Interviewer: The starting design is a nanobody against a DUF1801 domain-containing protein from Actinomycetes.

Target: MAETSTGLSATERAAVKQRAKELRDQEKAGKSREAGTAAVLEAIAKLGDDDRSLAEGLHRVVGEVAPQLVPKTYYGFPGYANDEGKVVLFLKPSSKFKERYATFTFEDRSTLDDGDIWAVAFAAHRWSPAVEKKVRELVKAATA

Nanobody: EVQLVESGGGLVQAGGSLRLSCVASGITSNLYHMAWYRQPPGNERDWVATILRNMILYADSVKGRFTVSRDNAKNTLYLQMNSLEPEDTATYYCWDDYDQIWGQGTLVTVSS

Co-folded model of the target and the binder:
């Protein structure tokens, strides 16, 4: 017997409801950089220290390396969208899912292809010079 | 480019049934993460149902009355709506979460 959908799906239903509100708000805002930036900064402010350091670092790197991307949340995560309004990279916080690490995730619209197999997700613990160097390389490659 | 086209909307009396279709073209996700939303007149867009891989989740207001299915050979997502109520009146939208794209919507009107 499956546990009642309410029990197992309470977190899932909340996430789906939050996504629905997010999509409605983003549709109303269109491609507004101001609205998207406000939403991403609010999402970053709610993160714990290590996750926040990664999100802040990513935000800065994207602004420096790929300024054409527009901040846009994805399931409440800090994300960055292309000119079609599609989120092409985002930070999945570690604390939200009780994982050992956060993840920089690159969506299908990224340009990280390298032959027939390539990485699209990268685990990180906290921001550091080594993480920054790698993230700059990845953001540049993904948006080339 | 992914495009989603909904169809099957129309006018139906309360208690009736309709089947909506969402035909996808250019998809990259094989319809693994899709959803139905609806927007009642003058209101915000509401979640109806999500299919994620093999799991299907429904909003409480439609559970037991609506059924999502998909046909990957036809790149089509379906919403079977039974026991329709006037409160189900809305424009119904298909959403591809992986490709982050909406369909254009199909209007369902349920008369009392």
């Amino acid at each position: 017997m499956a546990e009642t959908s309410t029990g197992l799906s309470a977190t899932e239903r909340a996430a789906v409801k939050q996504r629905a509100k997010e999509l409605r708000d983003q549709e109303k805002a269109g491609k507004s950089r101001e609205a998207g930036t406000a939403a991403v900064l609010e999402a970053i402010a709610k993160l714990g220290d290590d996750d926040r350091s990664l999100a802040e670092g990513l935000h800065r790197v994207v602004g420096e390396v790929a300024p054409q991307l527009v901040p846009k949340t994805y399931y409440g995560f800090p994300g960055y969208a292309n000119d079609e309004g599609k989120v092409v990279l985002f930070l999945k916080p570690s604390s939200k899912f009780k994982e050992r690490y956060a993840t920089f995730t690159f969506e299908d619209r990224s340009t990280l292809d390298d032959g027939d197999i390539w990485a699209v997700a990268f685990a990180a613990h906290r921001w550091s010079p080594a993480v920054e160097k790698k993230v700059r390389e990845l953001v540049k490659a993904a948006t080339a | 480019e992914v495009q989603l086209v909904e169809s099957g909307g129309g006018l139906v009396q309360a208690g009736g049934s309709l089947r909506l279709s969402c035909v996808a073209s250019g998809i990259t996700s094989n319809l693994y993460h899709m959803a139905w939303y609806r927007q009642p007149p003058g209101n915000e867009r509401d979640w109806v149902a999500t299919i994620l891989r093999n799991m299907i989740l429904y909003a409480d207001s439609v559970k037991g009355r609506f059924t999502v299915s998909r046909d990957n050979a036809k790149n089509t997502l379906y919403l079977q709506m039974n026991s329709l109520e006037p409160e189900d009146t809305a424009t119904y939208y298909c959403w591809d979460d992986y490709d982050q794209i909406w369909g254009q919507g199909t209007l369902v009107t349920v008369s009392s």

How does it sit?

Designer: Its framework lies along a helical stretch of the target. Numbered sequentially, binder Y37, W47 and W102, with W95 in CDR3, cover target V16, A20 and L23, while binder E44 and R45 pair with target R24 and E27. In CDR3, D97 forms a salt bridge with target R19 and a hydrogen bond with Y75, and Q100 hydrogen-bonds to the backbone of target V87. All structures and binding effects here are computed and would need confirming by experiment.

Interviewer: Where does the L57Y, Y98R, Q100L mutant stand against this parent sequence?

Designer: About level in predicted binding, so it isn't kept. In CDR2, Y57 gains contact with target E12, R13 and V16, and in CDR3, R98 pairs with target D108. But leucine at 100 cannot make glutamine's hydrogen bond. Gains and losses may cancel.

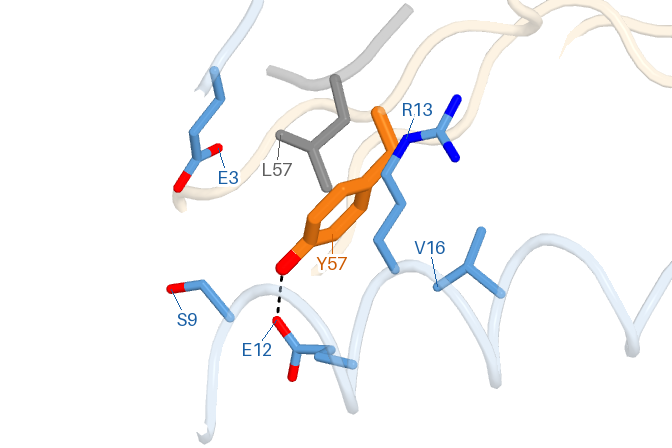
L57Y near target E12, R13 and V16, with the old side chain gray, the new one orange and target residues blue. Each close-up shows one of several predicted models, with close polar atoms joined by dashes; the discussion ignores those that don't recur across predictions.

Interviewer: Does M55H, I56L, Y98R bind more tightly?

Designer: Yes, it is predicted to, and it becomes the parent sequence. H55 in CDR2 meets target L8, as binder L57 now does, while L56 and R98 find no lasting partner. Covering that hydrophobic loop residue may be the benefit, though no mutation is isolated.

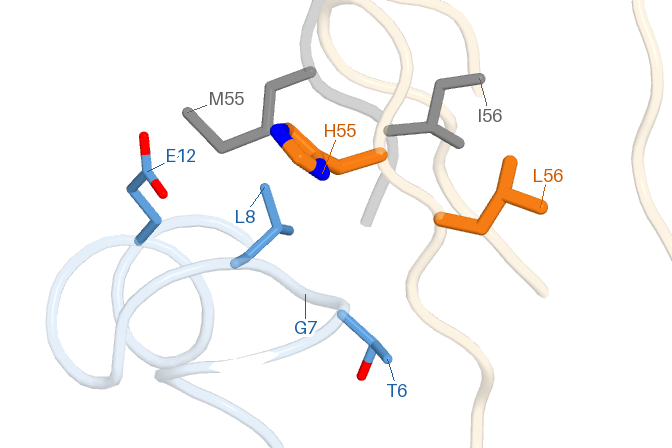
M55H and I56L near target T6, G7, L8 and E12.

Interviewer: Does T50D, L57N, D99E enhance binding?

Designer: No, predicted binding falls sharply, and no reliable pose emerges. In the parent, T50 and L57 of CDR2 both touch target V16. A charge and a polar amide probably suit that greasy spot poorly, although the CDR3 mutation could contribute.

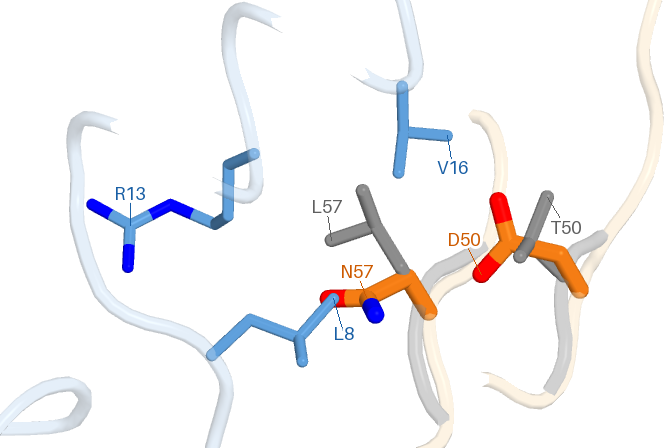
L57N and T50D laid onto the parent's pose, near target L8, R13 and V16.

Interviewer: Where does L52P, R53V, L57F stand?

Designer: Far behind in the prediction, with no dependable placement. Valine cannot keep R53's salt bridge to target E12, proline may distort CDR2, and phenylalanine may crowd the helix. Their effects can't be separated.

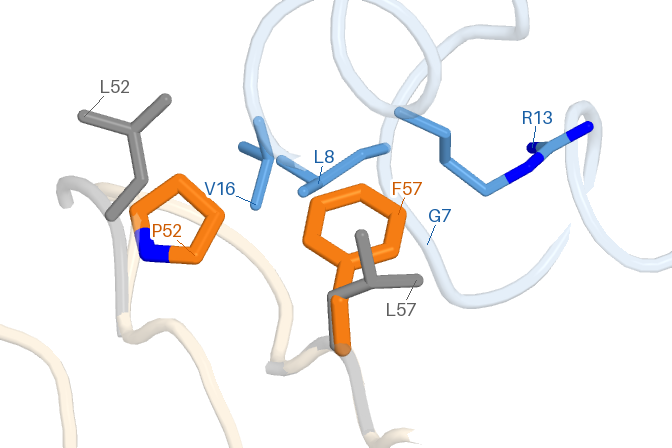
L57F and L52P laid onto the parent's pose, near target L8, R13 and V16.

Interviewer: Is W95A, D99W, Q100T a tighter binder?

Designer: No, it is expected to be much weaker, and its pose is uncertain. Alanine removes the ring resting on target L23, threonine is probably too short for Q100's bond to target V87, and W99 adds bulk where the parent only grazes target K86 and R109.

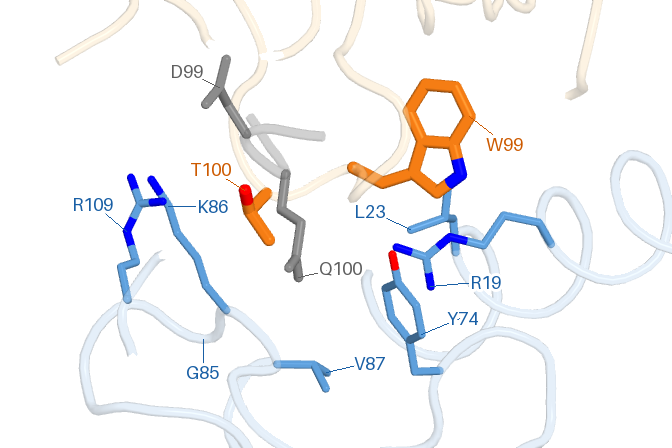
Q100T and D99W laid onto the parent's pose, near target K86, V87 and R109.

Interviewer: Does H33N, H55M, Q100L improve binding?

Designer: No, it greatly reduces computed binding. N33 in CDR1 gains a hydrogen bond to target Y75, and M55 still touches target L8. However, L100 loses the backbone bond, the nanobody shifts, and binder W102 leaves target L23. The new bond apparently cannot compensate.

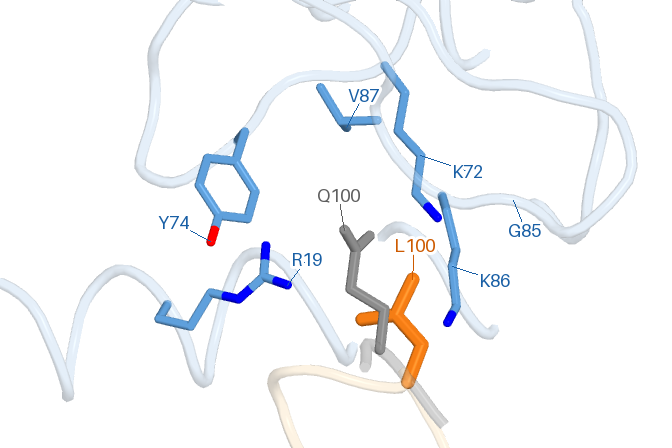
Q100L near target Y74, K86 and V87.

Interviewer: How does T50A, L57F, D97L compare with the parent sequence?

Designer: It is predicted to fall far behind, without a trustworthy pose. Leucine can replace neither D97's salt bridge to target R19 nor its hydrogen bond to Y75. That is a plausible cause, but both other mutations alter residues touching target V16.

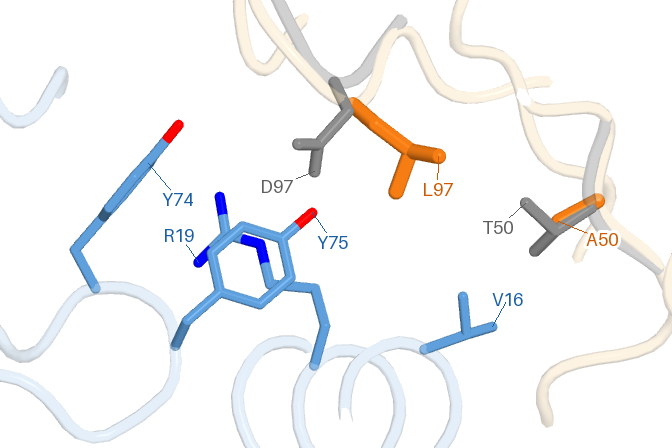
D97L and T50A laid onto the parent's pose, near target V16, R19 and Y75.

Interviewer: Does L57M alone bind more tightly?

Designer: Yes, by the prediction, and it is the new parent sequence. Leucine touches target L8, R13 and V16, whereas methionine touches R13, V16 and K17. Its longer, flexible side chain seems to reach farther along the helix.

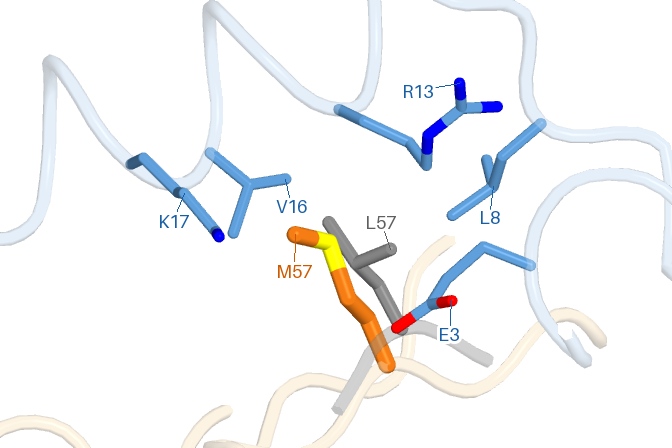
L57M near target L8, R13, V16 and K17.

Interviewer: Does N30G, L56V, R98H enhance binding?

Designer: Yes, modelled binding improves, and all three carry forward. Their own contacts don't explain it: G30 in CDR1 has no stable partner, V56 only brushes target T4 and S5, and H98 gives up a salt bridge that R98 makes to target D108 in the parent. Binder W102 gains a hydrogen bond to target E27, so the benefit may be indirect.

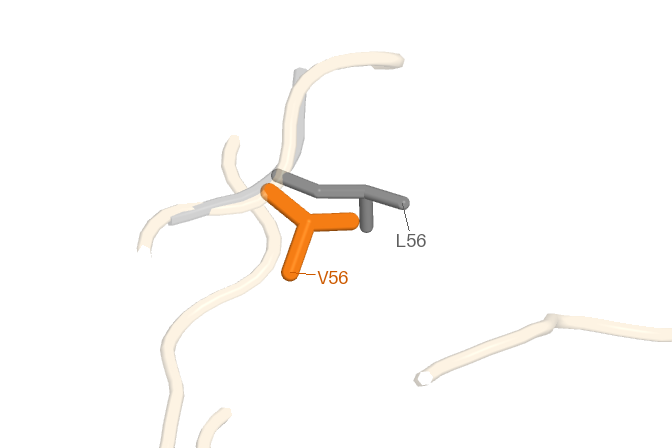
L56V, with no target residue close enough to be drawn.

Interviewer: Where does Y58I stand?

Designer: Roughly level in predicted binding, so the parent stays. The backbone hydrogen bond from this CDR2 position to target T4 goes, along with binder L52's contact with target E12 and H55's with target T6. These seem dispensable here.

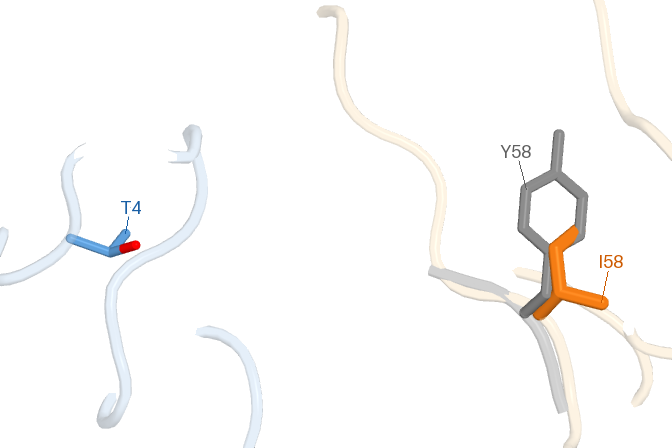
Y58I near target T4.

Interviewer: Does Q100F bind more tightly?

Designer: No, far less tightly, as modelled. The ring lies against target Y74, K86 and V87, and binder H33 gains a hydrogen bond to target Y75, but glutamine's bond to the V87 backbone is gone. This single mutation suggests that a well-placed amide is worth more here than extra hydrophobic surface.

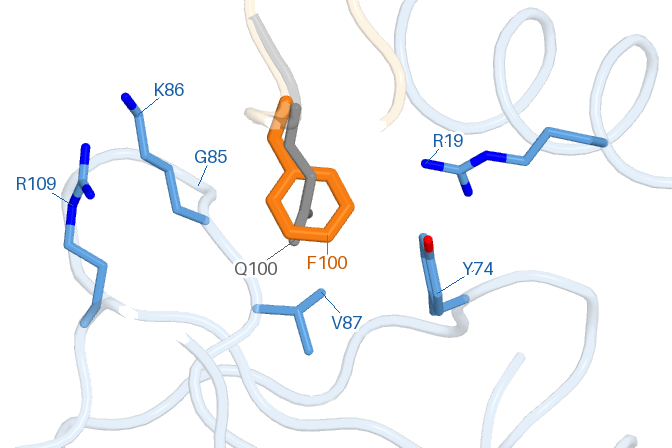
Q100F near target Y74, K86 and V87.

Interviewer: Does H55M, M57Y, Q100L strengthen binding?

Designer: No, predicted binding drops steeply. In the parent, H55 hydrogen-bonds to the backbone of target T6 and lies along G7 and L8, whereas M55 merely grazes target S9. L100 loses its backbone bond too, and the pose moves. Y57's new hydrogen bond to target E12 appears insufficient to offset this.

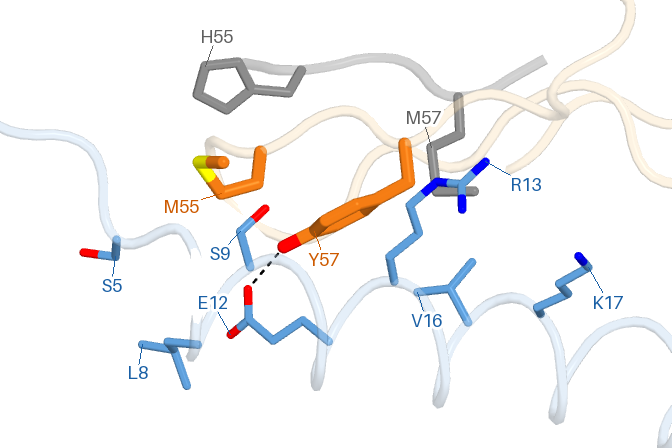
M57Y and H55M near target L8, S9, E12, R13 and V16.

Interviewer: Where does H55W, V56Q, W95F come out?

Designer: Far behind the parent in computed binding. W55 still bonds to the target's backbone, now at G7, F95 still meets target L23, and Q56 has no lasting contact. But binder W102 loses its bond to target E27, and binder D99 approaches the like-charged target D108. Resizing the rings may disturb the wider fit.

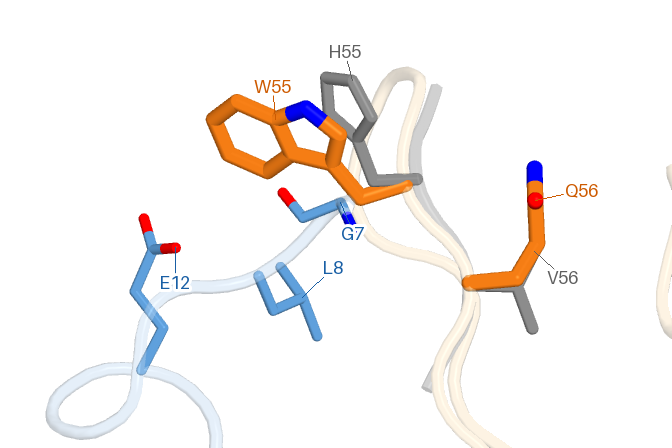
H55W and V56Q near target G7, L8 and E12, with the parent laid onto the mutant's pose.

Interviewer: Does W95I hold the target more tightly?

Designer: No, its predicted hold is much weaker. Isoleucine fails to stay on target L23, and binder W102 loses contact with target E27. Being hydrophobic is apparently not enough: tryptophan's broad ring probably both spans the gap and supports its neighbours.

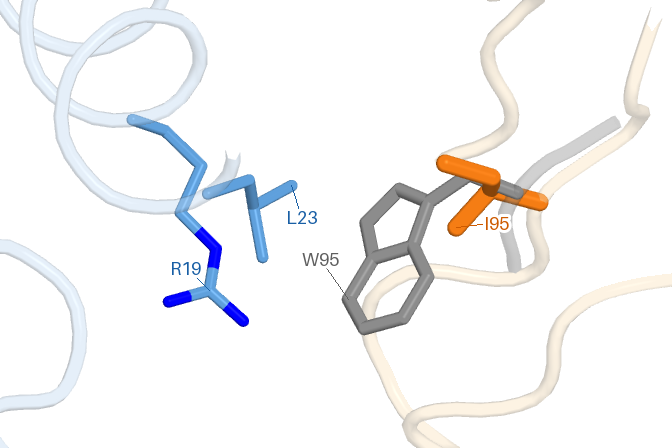
W95I near target R19 and L23.

Interviewer: Does H55M, V56T, M57F enhance binding?

Designer: No, a large reduction is predicted. M55 trades the target's T6 to L8 loop for E12, F57 loses target L8 and K17, and T56 has no stable partner. The nanobody shifts, costing Y37 its packing against target L23 and E44 its packing against target R24. Changes in CDR2 thus seem able to unsettle the framework.

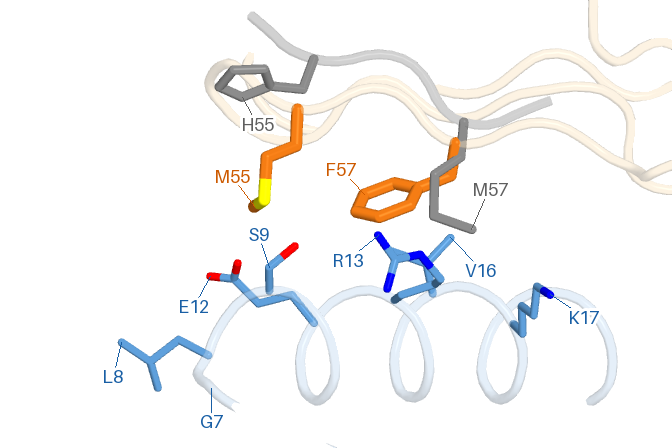
M57F and H55M near target L8, E12, R13, V16 and K17.

Interviewer: Where does L52I stand?

Designer: About level in the prediction, and it isn't adopted. Isoleucine keeps the contact with target L8 and loses the one with E12, suggesting that either aliphatic shape can serve.

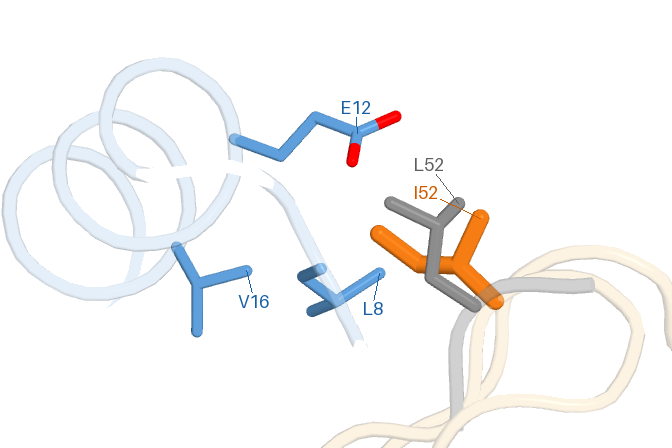
L52I near target L8, E12 and V16.

Interviewer: Does L52F, Y58H, D99E bind more tightly?

Designer: No, it is expected to bind less tightly. F52 keeps target L8, H58 loses the bond to target T4, and the longer E99 pairs with target R109 but also nears the negative D108. Binder R53's bridge to target E12 and W102's bond to target E27 both go. These costs probably outweigh the new pairing.

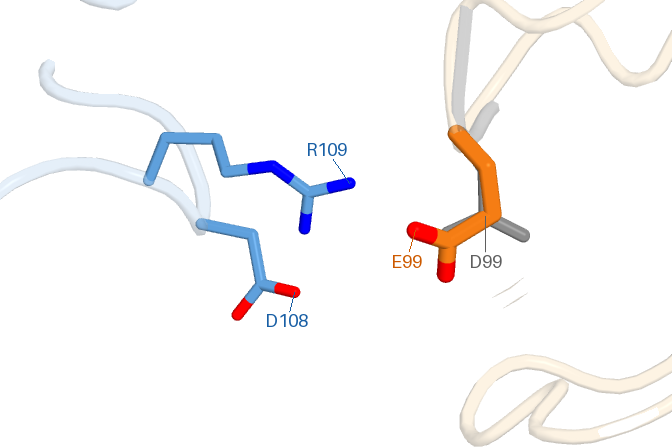
D99E near target D108 and R109.

Interviewer: Does M57L enhance binding?

Designer: No, predicted binding is essentially unaltered, so methionine stays. Leucine retains target R13 and V16 while losing L8 and K17. Methionine's earlier advantage may therefore depend on the surrounding sequence.

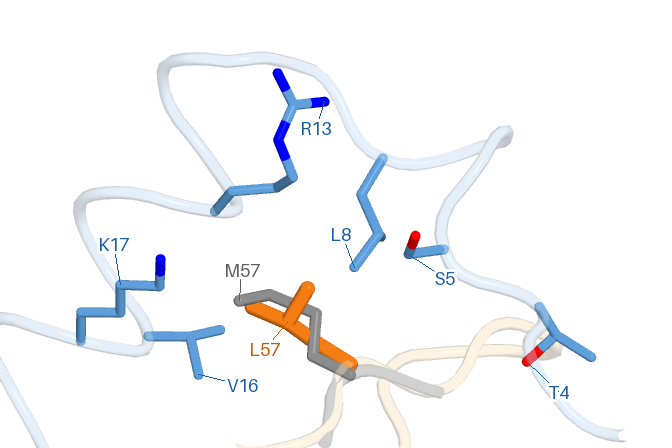
M57L near target L8, R13, V16 and K17.

Interviewer: Which design is best overall?

Designer: The one carrying N30G, M55H, I56V, L57M and Y98H relative to the start. It is predicted to bind far better than the starting design, with a confidently modelled interface.

Its sequence is: EVQLVESGGGLVQAGGSLRLSCVASGITSGLYHMAWYRQPPGNERDWVATILRNHVMYADSVKGRFTVSRDNAKNTLYLQMNSLEPEDTATYYCWDDHDQIWGQGTLVTVSS

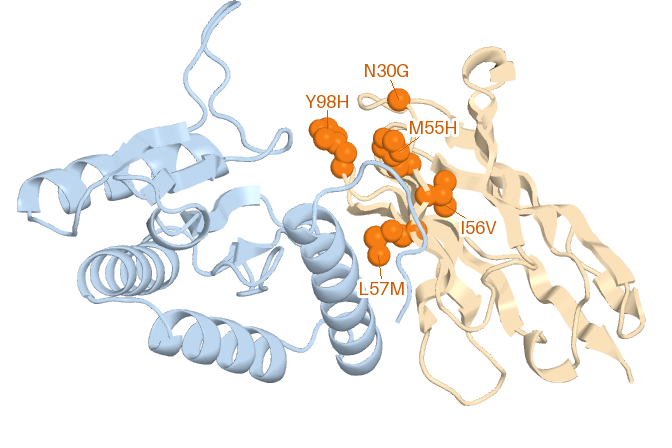
The final complex, with the target pale blue, the binder pale orange and side chains that differ from the start as orange spheres.

Interviewer: What does this target want from a binder?

Designer: The predictions favor hydrophobic cover for target V16, A20 and L23, supplied by binder Y37, W47, T50 and W95. Around it, binder E44, R45, R53 and D97 pair with target R24, E27, E12 and R19 respectively, and binder W102 hydrogen-bonds to target E27, though none of those polar partners is mutated alone.

The clearest preferences are a large tryptophan at binder 95 and glutamine at 100, bonded to the target's backbone. Leucine at 100 breaks even only in a mutant with new contacts elsewhere. In CDR2, the predictions favor histidine at 55 along the target's T6 to L8 loop, methionine or leucine at 57, and leucine or isoleucine at 52.

They argue against shrinking W95 or putting phenylalanine at 100. More tentatively, since the mutations come in groups, they disfavor adding charge or polarity beside target V16, removing the charges at binder 53 and 97, and bringing an acid closer to target D108.